# Designing a nanobody against a RusA-like resolvase

The target is a RusA-like resolvase, or possibly one domain of it, from an unclassified tailed phage (Caudoviricetes). The site of interest combines helices, a glycine-containing loop and an acidic C-terminal tail.

Target sequence: MKHETPALWRPVEGRLVIKMPFAKTNRAWFKSVLGSRIRPDWNGETKRWEIARDHFGPLVQALAQRYGKVDVYMDFRQTERCDTRCRNARSRECTCSCLGKSHGQGVSFGWKVVSDNHTMVRTTGTIRRHIVVERDEEE

Starting nanobody (VHH, 113 residues): DVQLQASGGGSVQAGGSLRLSCVASQNISDFYMMGWYRQVPGSQRERVALIMSSYTEYAGSVEGRFTISRDNAKNSIYLQMNNLKPEDSAVYYCRAYGYRSYWGQGTQVTVSS

Modelled complex:
């Protein structure tokens, strides 16, 4: 297995897209970290995996554990903002631009975030957040 | 609020075994990762083992000797520690990741030569 940093993209809508080092064990690995019932799809043209959006939080952590760190790209509509709905949310998925800093009392999945940047994607009217999440370690 | 209760620590001779348990106050299926950490006074906590669905991972110093497992029906994870060494002496903590990160209180393991 190569030590290249994998990338995970969460578009505004639709499935997660993952670039990671090729290995014939990758499908089994997804099931071992996310559960046996998941259905990861390999797209041979793009050489990317596609997985249901609901697995975003766990998948970020799983990639960080396997590879040491992961590049995470998240797209948001410009109208999404952190407000009372985000602070009172009970789900693991956060769709607001604060990316979980205020989600359910100001926490975000316990990820170890070591880089955090935002850019404007003018062609689609979205905000793209890029974070780097490192392998879990002591607090 | 989520509570994690670790137990099973104690004193053993080198080469012995202990089994730690960690019981959560809610369904552990709500956590995507759980693990065991340990701390010797004056040092940082170090990760000993982690478990996701069926994926497990161990620190190199305990590989082959320690086994983490989970039992969703009992809302528990376990750490089976075999062939214990004096350097395994520490306070052991369980940790869970879900909505946020949660820690247990810790249980002392002491291994005498």
């Amino acid at each position: 297995m190569k030590h290249e940093t994998p990338a995970l993209w969460r578009p505004v809508e639709g499935r997660l897209v993952i670039k990671m080092p090729f290995a014939k064990t990758n499908r089994a690995w997804f099931k071992s970290v996310l559960g046996s019932r998941i259905r990861p799809d390999w797209n041979g043209e793009t050489k990317r995996w596609e997985i249901a959006r609901d697995h975003f939080g766990p998948l970020v952590q799983a990639l960080a554990q396997r590879y040491g760190k992961v590049d995470v790209y998240m797209d948001f509509r410009q109208t999404e903002r952190c407000d009372t709905r985000c602070r009172n949310a009970r789900s693991r998925e956060c769709t607001c631009s604060c990316l979980g800093k205020s989600h359910g009392q100001g926490v975000s999945f316990g990820w170890k975030v070591v880089s955090d940047n935002h850019t404007m994607v003018r062609t689609t009217g979205t905000i793209r957040r890029h974070i780097v999440v490192e392998r879990d370690e002591e607090e | 609020d989520v509570q994690l209760q670790a137990s099973g620590g104690g004193s053993v001779q080198a080469g012995g075994s202990l089994r730690l348990s960690c019981v959560a106050s809610q369904n552990i299926s709500d956590f995507y990762m759980m693990g065991w950490y340990r701390q010797v006074p004056g040092s940082q906590r170090e990760r000993v083992a982690l478990i996701m669905s069926s994926y497990t991972e161990y620190a190199g110093s305990v590989e082959g000797r320690f086994t983490i497992s989970r039992d969703n029906a009992k809302n528990s994870i376990y750490l089976q520690m075999n062939n214990l060494k004096p350097e395994d002496s520490a306070v052991y903590y369980c940790r869970a990741y879900g909505y946020r990160s949660y820690w247990g209180q810790g249980t002392q393991v002491t291994v005498s030569s």

Every structure and binding effect here is computed rather than measured. Numbering runs sequentially along each chain, without an antibody scheme.

A script chooses substitutions in the binder's recognition loops (CDRs), and each variant is compared with the parent, the best design so far. The starting design has no reliable modelled position on the target.

## 1. R95H

Is the R95H variant worse at binding than the parent?

Prediction: Yes, worse. This CDR3 position trades a long, positive side chain for a shorter, mostly neutral ring. Neither design docks reliably, so contacts cannot tell us why it matters.

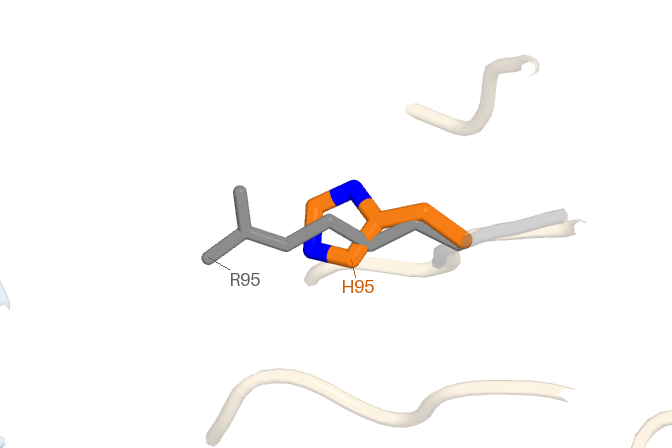
R95H, with the old binder laid onto the new pose, the old side chain gray and the new one orange; target residues, blue in these close-ups, are too distant to draw here. Only one of the repeated predictions is pictured each time, with dashes for its possible hydrogen bonds; a bond that most other predictions lack is treated as absent in the text.

## 2. L50S

Does L50S improve binding, or is it a liability?

Prediction: It's a liability. Serine replaces a hydrophobic CDR2 side chain with a small polar one. Lost nonpolar bulk may be the cost, though both poses are uncertain.

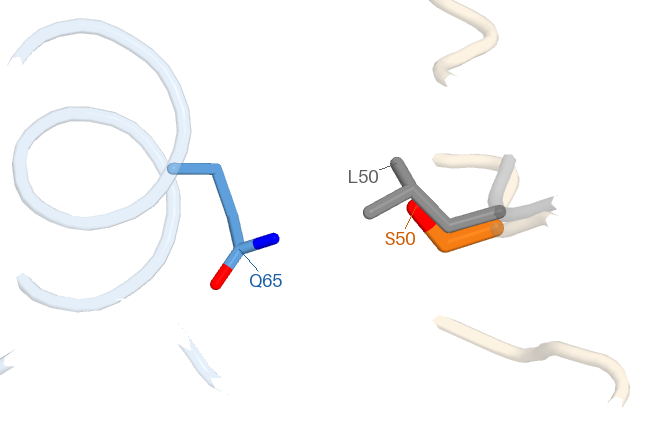
L50S, shown with target Q65.

## 3. Y32L

Is the Y32L variant going to bind the target worse?

Prediction: Yes, worse. Leucine keeps hydrophobic character in CDR1 but gives up the aromatic ring and hydroxyl. No dependable interface shows which loss counts.

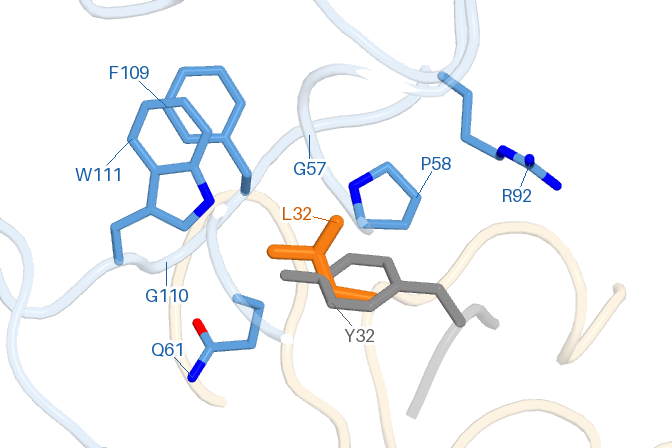
Y32L, with target residues including P58, Q61 and F109.

## 4. S53F

Is S53F deleterious to binding?

Prediction: Yes, deleterious. A small CDR2 residue becomes a bulky aromatic one. It may be hard to accommodate, but the placement is too uncertain to show a clash.

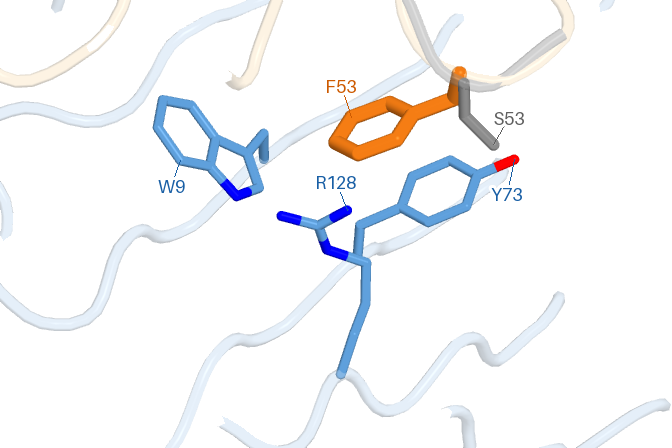
S53F, with the old binder laid onto the new pose and target W9, Y73 and R128 drawn.

## 5. M52V + Y97W

Is M52V + Y97W worse at binding than the parent?

Prediction: Yes, worse. CDR2 gets a shorter, branched side chain and CDR3 a larger ring. The pose stays unresolved, and either substitution could be responsible.

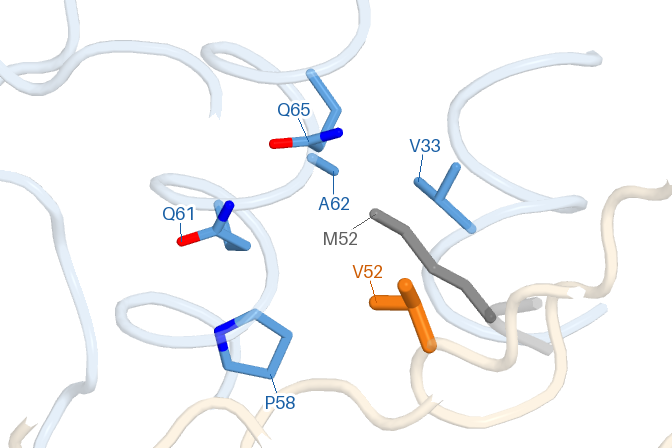
M52V, with target V33, P58, Q61, A62 and Q65.

## 6. Y55F

Does Y55F help binding, or hurt it?

Prediction: It hurts. Only a hydroxyl disappears from this CDR2 ring, which suggests the group is useful, although no partner can be identified.

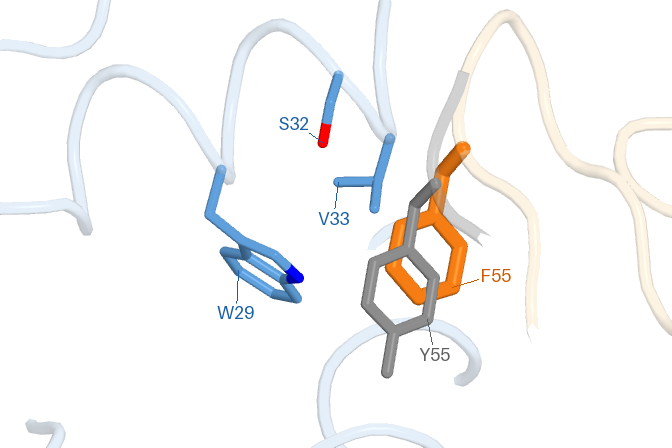
Y55F, with target W29, S32 and V33.

## 7. Y99A

Will the Y99A variant bind the target worse?

Prediction: Yes, worse. Alanine cuts a CDR3 aromatic side chain down to a methyl group. The binder still has no settled position, leaving the cause open.

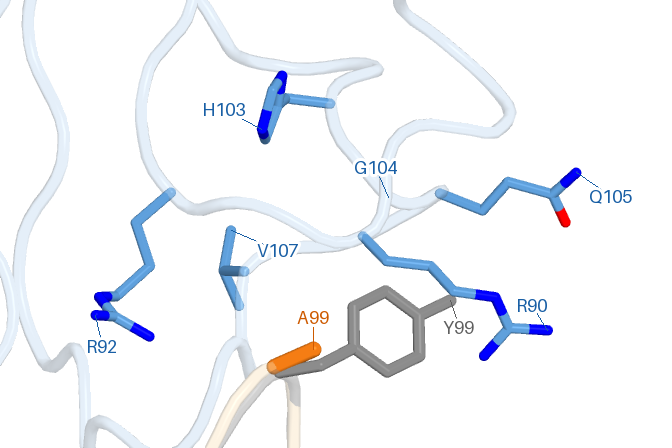
Y99A, with target residues including R90, R92 and V107.

## 8. Y32M + Y97S

Is Y32M + Y97S deleterious to binding?

Prediction: No, it is roughly neutral. In the variant, binder M32 finds no consistent partner and S97 only grazes target D136. These sparse contacts don't explain why losing both rings is tolerated. The starting design remains the parent.

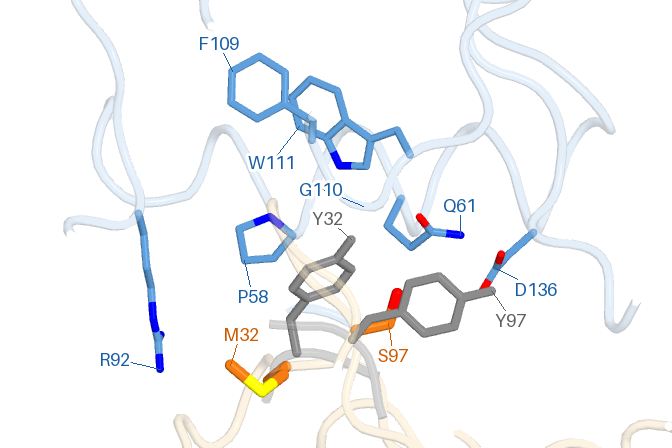
Y32M + Y97S, with target residues including P58, Q61, F109 and D136.

## 9. M52I + Y99F

Is M52I + Y99F a poorer binder than the parent?

Prediction: Yes, poorer. Both substitutions are conservative, adding a branch in CDR2 and removing a hydroxyl in CDR3. Their effects can't be separated, and no trustworthy pose emerges.

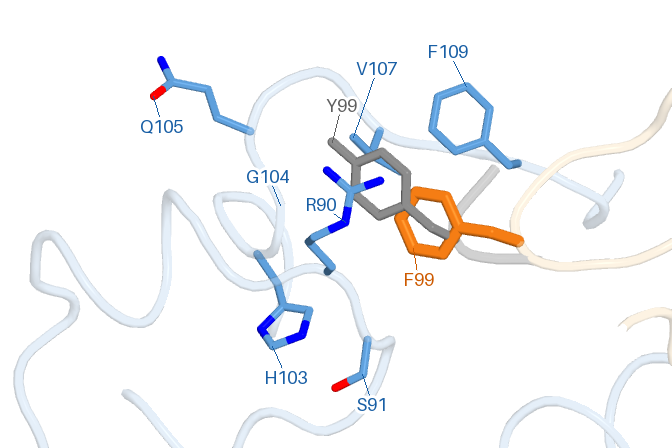
Y99F, with target residues including R90, V107 and F109.

## 10. L50A

Does L50A improve binding, or is it a liability?

Prediction: It's a liability. Nonpolar alanine loses out here just as polar serine does. That points toward lost size as the problem, an inference with no contacts to confirm it.

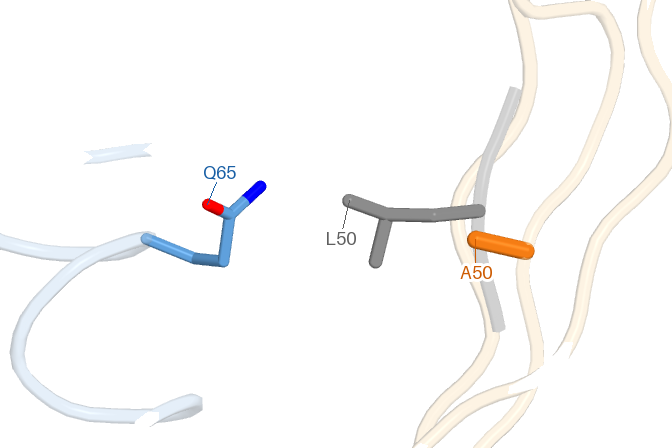
L50A, shown with target Q65.

## 11. Y55V + R100Q

Is Y55V + R100Q going to bind worse?

Prediction: Yes, worse. CDR2 loses a ring and CDR3 a positive charge, and docking remains ambiguous. The result fits a preference for tyrosine at binder position 55, but R100Q could also contribute.

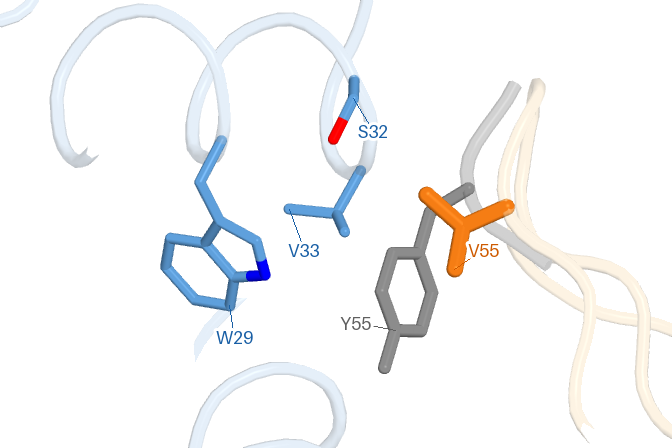
Y55V, with target W29, S32 and V33.

## 12. R100E

Is R100E deleterious to binding?

Prediction: No; it is advantageous. Where the parent has no reliable placement, binder E100 in CDR3 now brushes target V107 and G110.

Such light contacts with uncharged residues hardly explain the gain. Reversing the charge may act through longer-range electrostatics or the shape of CDR3. R100E is carried forward in the new parent.

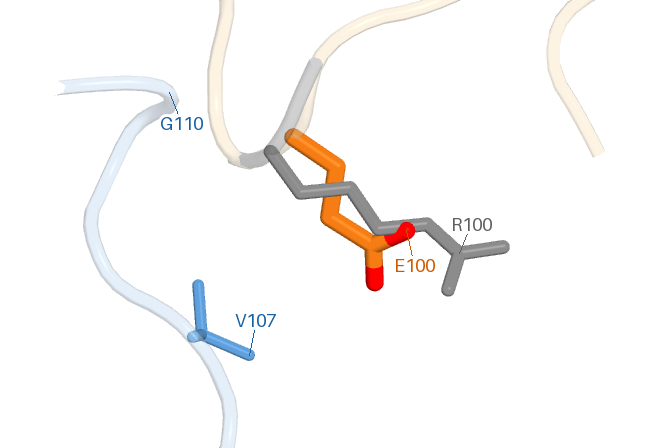
R100E, with target V107 and G110.

## 13. Y97F

Is the Y97F variant worse at binding than the parent?

Prediction: No, it's far better. In the parent, CDR3 residue Y97 rests against target D136 and hydrogen bonds to it. Lacking the hydroxyl, F97 lies against target G110, and binder Y32 gains contact with target F109.

Elsewhere, binder R47 loses its salt bridge to target D136 and its hydrogen bond to that residue's backbone, while binder M52 loses contact with target Q61.

Glycine leaves the backbone accessible to a flat ring, so a better fit against this target loop plausibly outweighs the lost polar bonds. Y97F joins R100E in the parent.

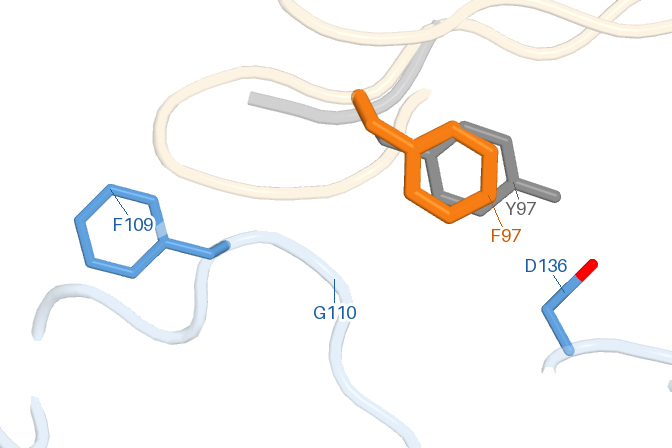
Y97F, with target F109, G110 and D136.

## 14. Y32N + G98K

Does Y32N + G98K improve binding, or is it a liability?

Prediction: It's a severe liability. The parent's Y32 nestles against target P58, Q61 and F109 and hydrogen bonds to the F109 backbone. Binder G98, in CDR3, just reaches F109. After the substitutions, the binder can no longer be placed reliably.

Asparagine probably cannot span the same surface, and lysine may crowd the loop or restrict its shape. Either could do the damage, and neither is kept.

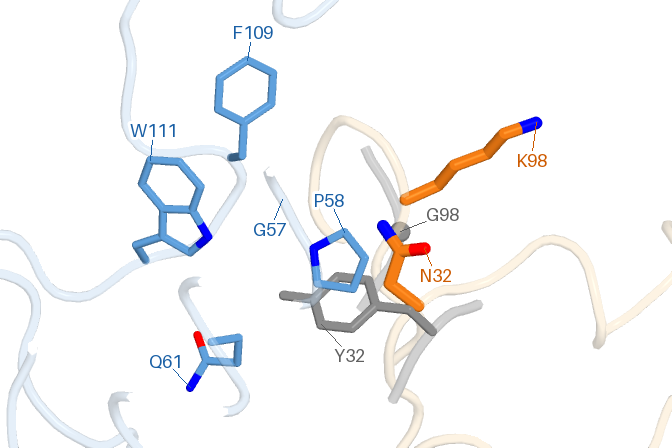
Y32N + G98K, with target G57, P58, Q61, F109 and W111.

## 15. S53A + Y99E

Will S53A + Y99E bind the target worse?

Prediction: No, better. Binder E99 keeps the tyrosine's contact with target V107 and its backbone-to-backbone hydrogen bond with F109, and adds a similar bond with target S108. In CDR2, S53 sits against target V33, whereas A53 only skims the target stretch from K31 to G35.

The new bond uses main-chain atoms, so glutamate may help by letting the loops align. Neither substitution is tested alone, and both enter the parent.

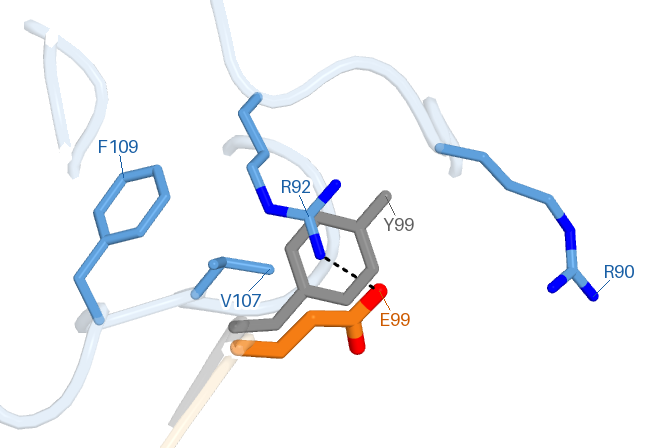
Y99E, with target R90, R92, V107 and F109.

## 16. L50V + E57S

Is L50V + E57S deleterious to binding?

Prediction: No; it is advantageous. Both substitutions lie in CDR2. Binder L50 makes only glancing contact with target Q65 and D136, while V50 settles against Q65. Binder S57 gives up the hydrogen bond from E57 to Q65, retaining a faint touch.

Elsewhere, binder Y32 gains a hydrogen bond to target Q61, binder M33 meets target Q65, and binder R47 meets target R135. Binder F97 loses a contact with target D136 present in the parent.

Shorter side chains may let the target helix fit more closely, with valine retaining bulk that alanine and serine lack. Those were tried in a different parent, however, and valine's contribution isn't isolated. Both substitutions are kept.

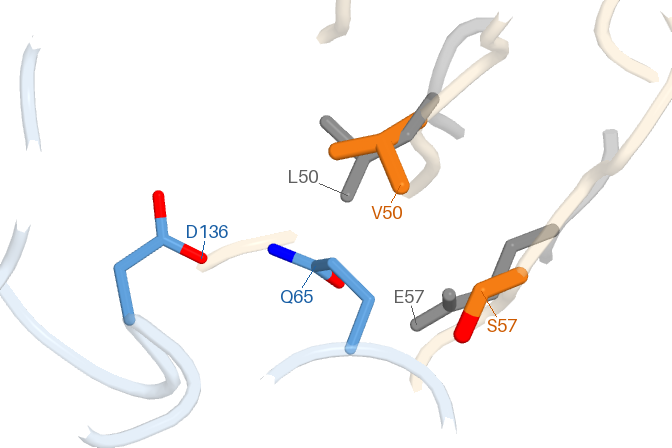
L50V + E57S, with target Q65 and D136.

## The resulting design

The best design is variant 16, carrying L50V + S53A + E57S + Y97F + Y99E + R100E. It is predicted to bind far better than the start, with a confidently modelled interface.

Final sequence: DVQLQASGGGSVQAGGSLRLSCVASQNISDFYMMGWYRQVPGSQRERVAVIMASYTSYAGSVEGRFTISRDNAKNSIYLQMNNLKPEDSAVYYCRAFGEESYWGQGTQVTVSS

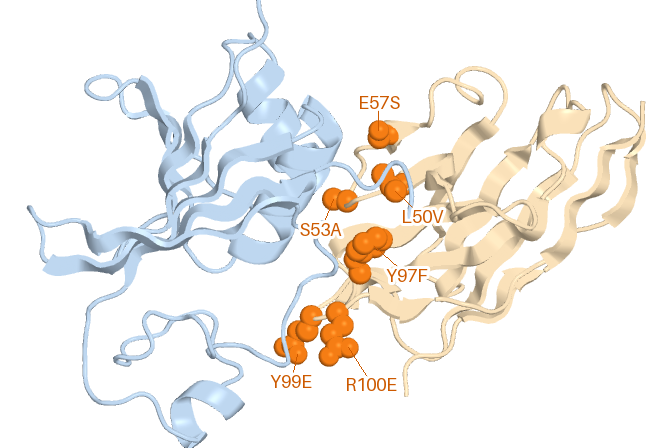
The whole final complex, with the target pale blue, the binder pale orange and side chains that differ from the start as orange spheres.

## What this target wants from a binder

At the target's V107 to G110 loop, the predictions favor aromatic packing and backbone pairing. Binder position 97 does much better as phenylalanine than tyrosine, E99 pairs with the target's main chain, and position 100 prefers glutamate to arginine. Binder Y32 uses its ring and hydroxyl to link this loop to target P58 and Q61.

Along the helices, the favored design uses modest hydrophobic side chains: binder M33 and V50 against target Q65, and binder M52 against target V33 and A62. Binder A53, S54 and Y55 form backbone hydrogen bonds with target S32, while Y55 also lies against target W29, V33 and R66.

The acidic tail is met by positive charge. Binder R95 forms modelled salt bridges with target D136 and E139, which may explain the R95H result, and binder R47 forms one with target E137. The binder's framework adds Y37 at D136, and Q44, R45 and W103 at E139.

The predictions argue against histidine at binder position 95, alanine or serine at 50, a bulky ring at 53, replacing Y55, leucine at 32, alanine at 99, and especially Y32N + G98K. They favor judging the whole fit, since a variant can give up a hydrogen bond and still come out ahead.